The binder covers a mostly hydrophobic patch on a bacterial DUF5615 domain-containing protein, along with the edge of its β-sheet and a neighbouring helix end. It is a 64-residue minibinder that lays its helix on the patch and pairs its third strand with the sheet edge.

Target: MKLLLDENLSRRIIPQILDAYPDSSQIALLGMDSANDRQVWAYAQQNGYMLVTQDSDFNEMSVLYGHPPKVIWLKCGNQPKQMMRAIPP

Starting binder: SPHIEAARTIFKAMTGSENVTVKILSVERKREHGQNVLEIDIELTSEHGNIMDALIREAVPDSQ

All structures and binding outcomes here are computed, not measured. Each candidate is made from and compared with the template, meaning the best design so far. Edited positions always belong to the binder.

## Candidate 1: Glu5Lys + Ala54Leu

Helix residue Glu5 grazes target Tyr21, and Ala54, on the third strand, rests against target Leu74. The interface after these edits is plausibly as stable as before, so the template stays. Lys5 hydrogen-bonds to Tyr21 through backbone, while Leu54 still meets only Leu74, its extra bulk finding no new partner.

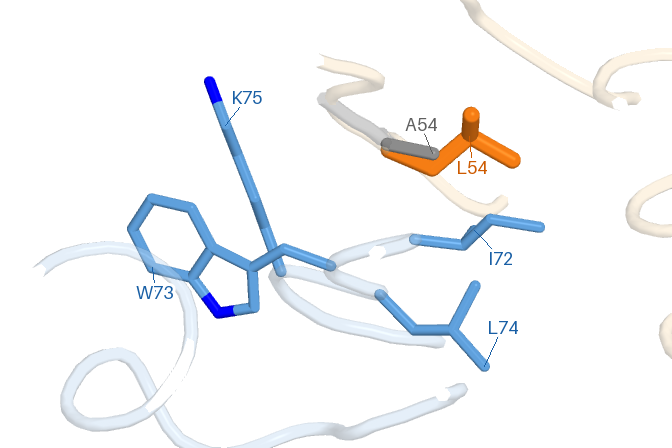
Ala54Leu, with the old side chain gray, the new one orange, and target Ile72, Trp73, Leu74 and Lys75 blue. Throughout, dashed lines are the polar contacts of just the one model drawn; only those that persist from model to model count as bonds in the text.

## Candidate 2: His33Ile

Loop residue His33 hydrogen-bonds to the backbone of target Val63 and Leu64 and lies against Leu64, Tyr65 and Gly66. If this edit is made, predicted binding is comparable, and it is not kept. Ile33 retains only the Leu64 contact, suggesting that the histidine's hydrogen bonds add little net stability.

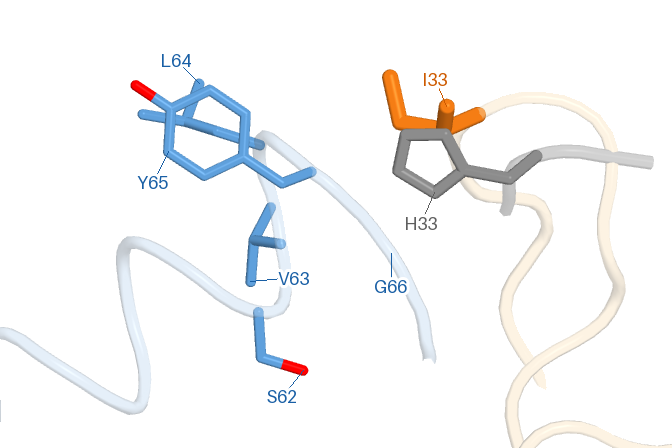
His33Ile beside target Ser62 through Gly66.

## Candidate 3: His33Leu + Asn50Met + Asp53His

Besides His33, this changes Asn50, which brushes target Gln82, and Asp53, which touches target Lys75 and pairs with its backbone. Together, the edits leave predicted affinity conserved and the template unchanged. Leu33 contacts target Leu64 and Tyr65, and Met50 has no lasting partner. His53 keeps just the backbone bond, which needs no particular side chain.

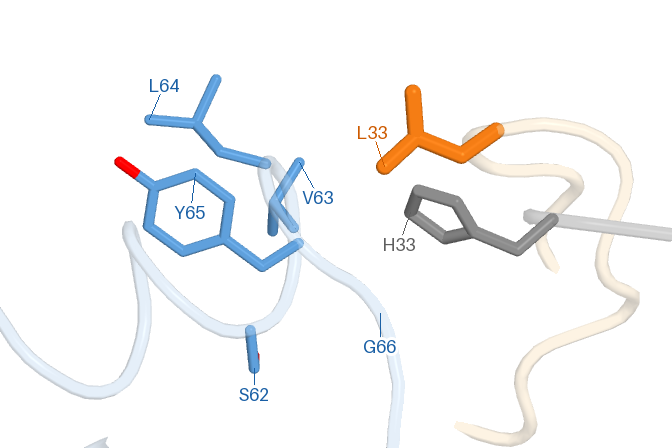
His33Leu beside target Ser62 through Gly66.

## Candidate 4: Ala13Gln + Asp53Ala + Ala59Leu

Helix residue Ala13 sits against target Ile13 and Gln16; on the third strand, Asp53 pairs with target Lys75 and Ala59 skims target Lys70. Checked in silico, this looks like a wash and is dropped. Gln13 and Ala53 keep the same partners, while Leu59 reaches target His67. Target Ile13 trades binder Met14 for Ile10, so packing seems merely redistributed.

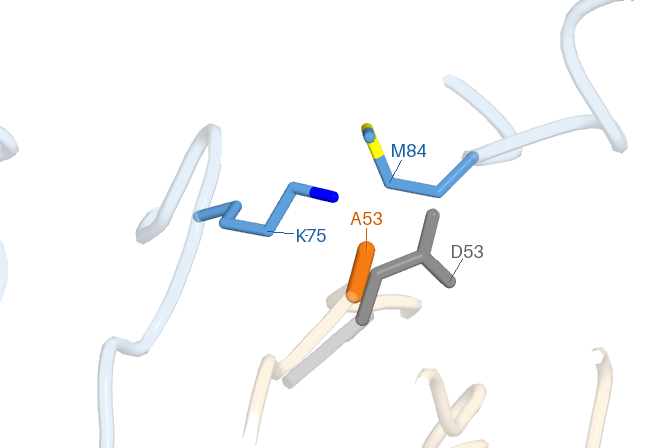
Asp53Ala with target Lys75 and Met84.

## Candidate 5: Glu32Lys + His33Met + Asp41Ile

Glu32 lightly touches target Ser62 and Val63, His33 holds the same helix end, and second-strand Asp41 forms a salt bridge with target Lys75. With these edits applied, binding is expected to stay flat, so the template stands. Lys32 grazes Val63, Met33 meets target Leu64 and Tyr65, and Ile41 loses contact. The salt bridge appears dispensable, as surface ion pairs often are.

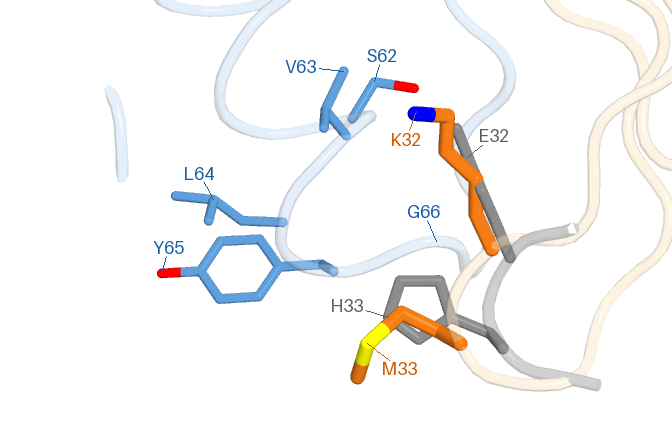
His33Met and Glu32Lys beside target Ser62 through Gly66.

## Candidate 6: His48Leu

His48 sits in a loop without a consistent target partner. The modelled interface after the edit is about as stable as before, and histidine stays. Leu48 makes no lasting contact either, which probably explains the indifference.

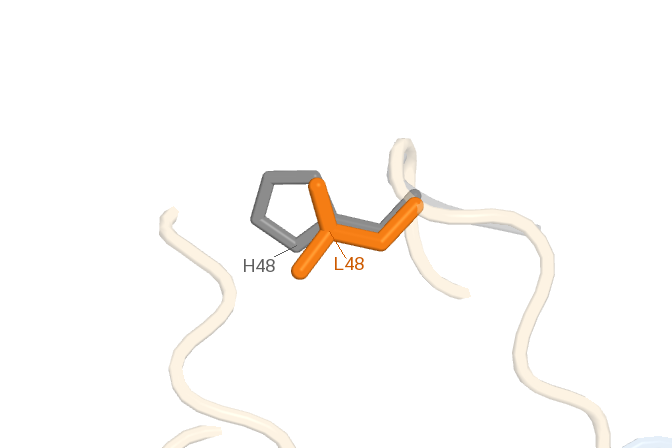
His48Leu, with no target residue near enough to draw.

## Candidate 7: Glu32Leu

Glu32, on the first strand, only skims target Ser62 and Val63. If it becomes leucine, computed binding is comparable, and the edit is left behind. Leu32 settles against Val63, and binder Arg57 gains a hydrogen bond to target Asn59, but these additions seem too peripheral to matter.

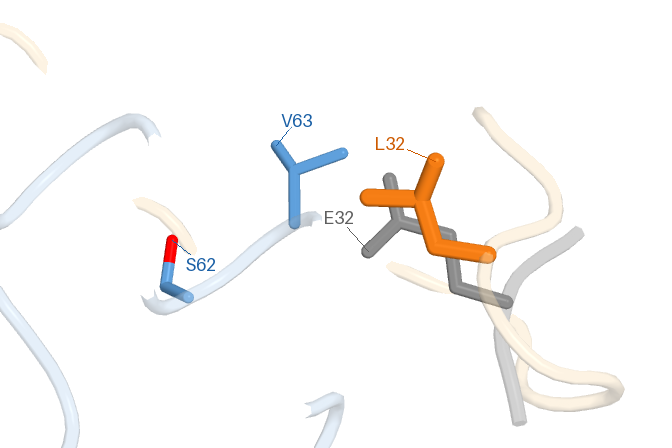
Glu32Leu with target Ser62 and Val63.

## Candidate 8: Ile10Val + His33Arg + Leu55Val

Helix residue Ile10 contacts target Leu3 and Val52, His33 bonds to the target's helix end, and Leu55 lies against target Trp73 while pairing with its backbone. Introduced together, these edits improve predicted affinity, and this becomes the template.

Val10 keeps only Val52, and Arg33 lies along target Leu64 and Tyr65. Val55 preserves both Trp73 interactions and adds target Lys75, while binder Asp41 loses its salt bridge. Valine's β-branching favors strands and may steady the pairing, but no single edit can take the credit.

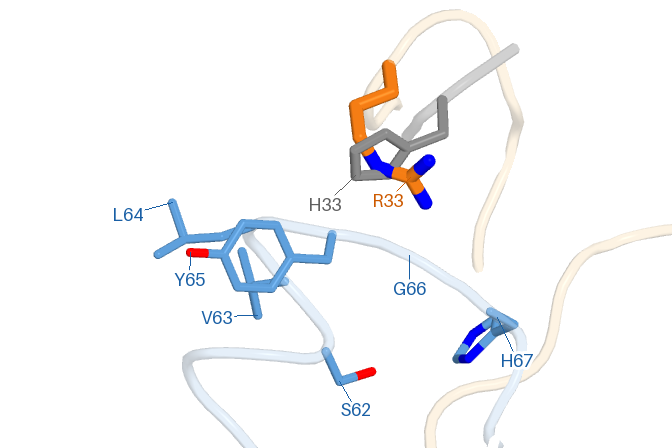
His33Arg beside target Ser62 through His67.

## Candidate 9: Glu5Trp + Ala7Tyr + Asp53Phe

In the helix, Glu5 brushes target Tyr21 and Ala7 brushes target Ile72; Asp53 pairs with target Lys75. Checked in silico, this looks like a downgrade and is discarded. Trp5 makes a backbone hydrogen bond with Tyr21, Tyr7 covers target Ile72 and Leu74, and Phe53 stays paired while touching target Gly77. Binder Ile56 loses Ile72, so the tyrosine may displace existing packing, though any of the aromatics could be responsible.

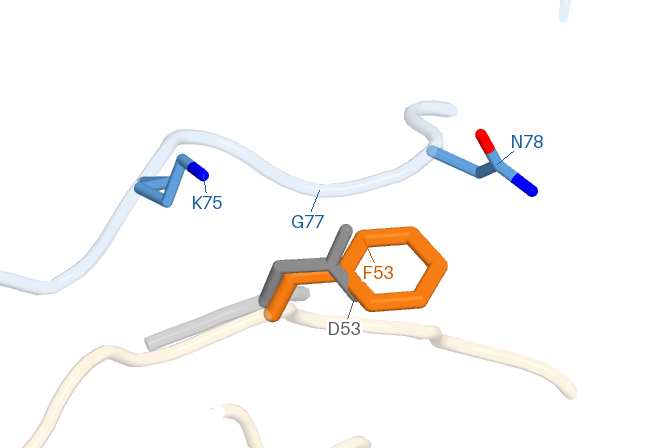
Asp53Phe with target Lys75, Gly77 and Asn78.

## Candidate 10: Val10Ser

Val10 rests on target Val52 in the hydrophobic patch. With serine there, binding is predicted to stay flat, and valine remains. Ser10 only grazes target Leu3, Ile13 and Val52, so tight packing here appears unnecessary.

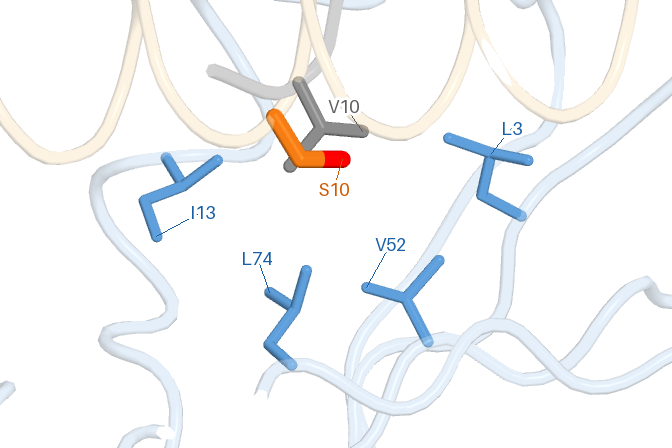
Val10Ser among target Leu3, Ile13, Val52 and Leu74.

## Candidate 11: Val10Glu + Ala13Leu

Val10 faces target Val52, and Ala13, a helical turn along, meets target Ile13 and Gln16. The interface after these edits is predicted to be far less stable, and the template holds. The binder can no longer be placed reliably, leaving no contacts to read. Since serine at 10 and glutamine at 13 are tolerated, burying glutamate's charge is the likelier cause, but crowding by leucine cannot be excluded.

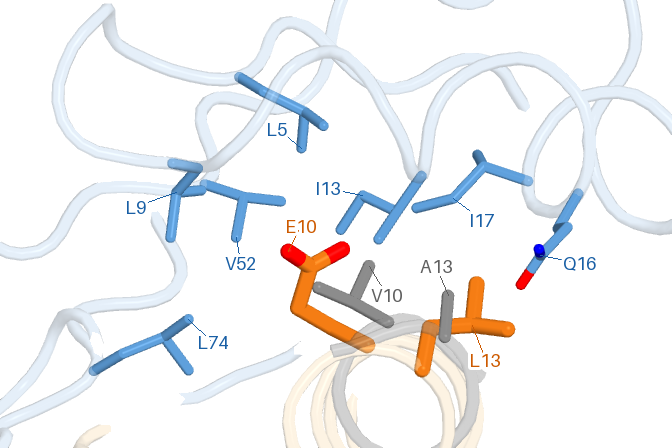
Val10Glu and Ala13Leu with target Leu9, Ile13, Gln16, Ile17 and Val52.

## Candidate 12: Glu43Arg

Glu43, on the second strand, has no persistent contact with the target. If this edit is made, binding is predicted to be better, and it joins the template. Arg43 has no steady partner either, so contacts do not explain the gain; longer-range electrostatics is one possibility.

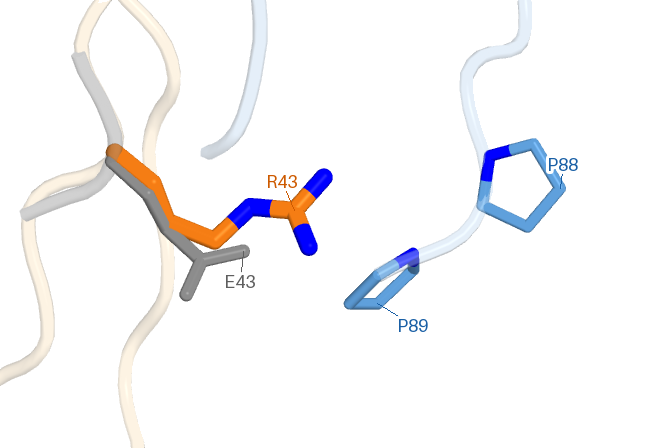
Glu43Arg with target Pro88 and Pro89.

## Candidate 13: His3Pro + Thr45Val

His3, at the start of the helix, leans on target Met50 and Lys70, while second-strand Thr45 makes no lasting contact. This pair gives an improved computed affinity and is carried forward. Pro3 keeps Met50 and exchanges Lys70 for target Ile72; Val45 stays off the interface. Proline suits a helix's first turn and valine suits a strand, so either may help by firming up the binder.

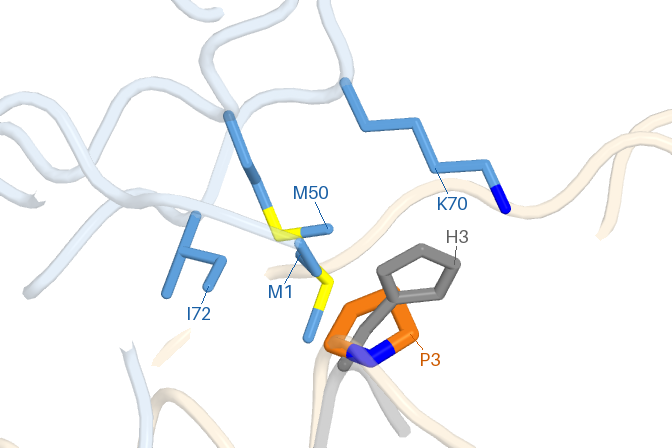
His3Pro with target Met1, Met50, Lys70 and Ile72.

## Candidate 14: Glu58Met

Glu58, on the third strand, forms a salt bridge with target Lys70. Checked in silico, the edit looks like an upgrade and enters the template. Met58 lies against Lys70, plausibly using its hydrocarbon stem without the cost of desolvating a carboxylate. Binder Gln35 also engages target Gly66 and His67, which may contribute, although binder Pro3 and Arg57 let go of target Ile72 and Val63, respectively.

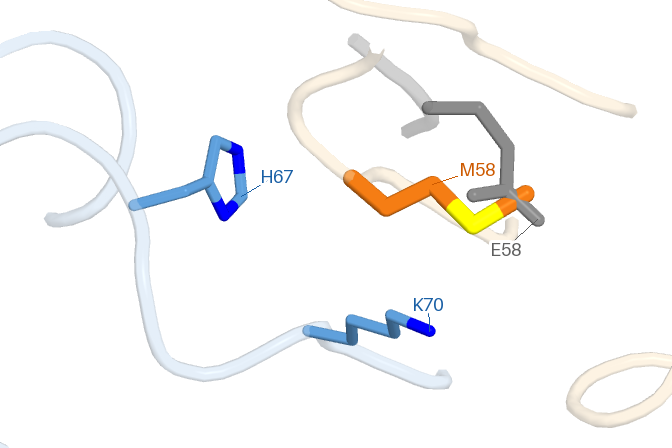
Glu58Met with target His67 and Lys70.

## Candidate 15: Thr9Leu

Helix residue Thr9 touches target Ile17 and Tyr21. If leucine replaces it, binding is expected to stay level, so threonine is retained. Leu9 keeps Tyr21 but loses Ile17, while binder Val10 picks up target Ile13, apparently an even trade.

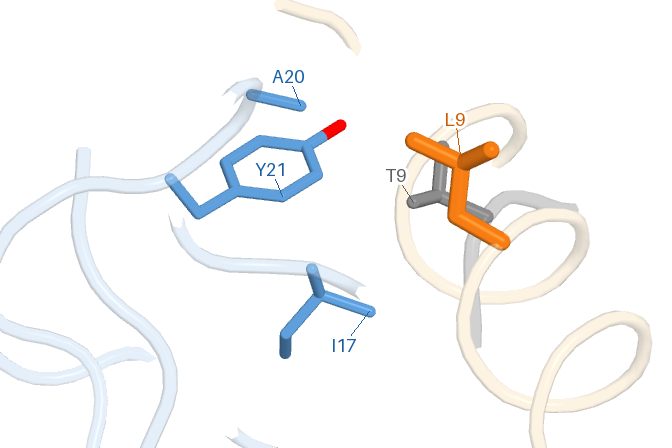
Thr9Leu with target Ile17, Ala20 and Tyr21.

## Candidate 16: Gln35His

Second-strand Gln35 lies against target Gly66 and His67 and hydrogen-bonds to the His67 backbone. The modelled interface after this edit is less stable, so glutamine stays. His35 holds no steady contact, and a new touch between binder Glu32 and target Val63 does not compensate. The stiffer ring probably cannot reproduce the amide's reach and geometry.

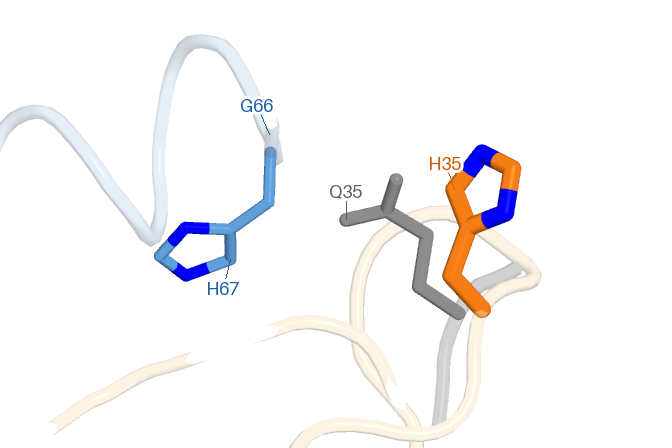
Gln35His with target Gly66 and His67.

## The resulting design

Candidate 14 is the best overall, with predicted binding far better than the start. It carries His3Pro + Ile10Val + His33Arg + Glu43Arg + Thr45Val + Leu55Val + Glu58Met.

Final binder: SPPIEAARTVFKAMTGSENVTVKILSVERKRERGQNVLEIDIRLVSEHGNIMDAVIRMAVPDSQ

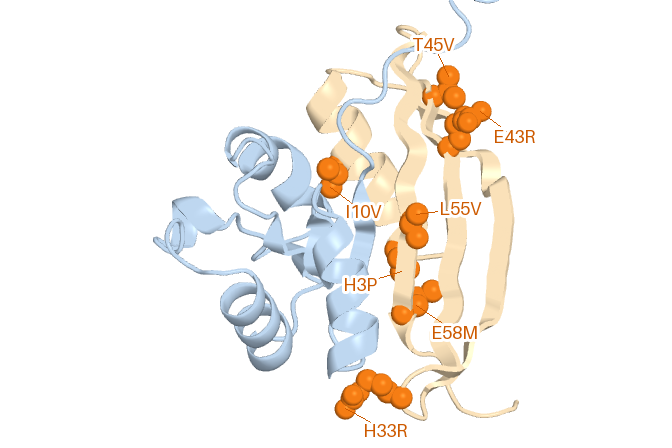
The final complex, with the target pale blue, the binder pale orange, and side chains that differ from the start as orange spheres.

The predictions favor a binder that extends the target's sheet, with backbone bonds from positions 53, 55 and 57 to target Lys75, Trp73 and Val71. The favored strand carries valine at 55, isoleucine at 56 against target Ile72, and methionine rather than glutamate at 58. The helix covers the hydrophobic patch with uncharged, mostly small residues: Pro3, Ala6, Ala7, Thr9, Ala13 and Met14. Glutamine is preferred to histidine at 35, whereas 33 accepts varied side chains, and arginine helps at 43 without steady contact.

The predictions argue against loading 5, 7 and 53 with aromatics together and, most strongly, against combining a negative charge at 10 with leucine at 13.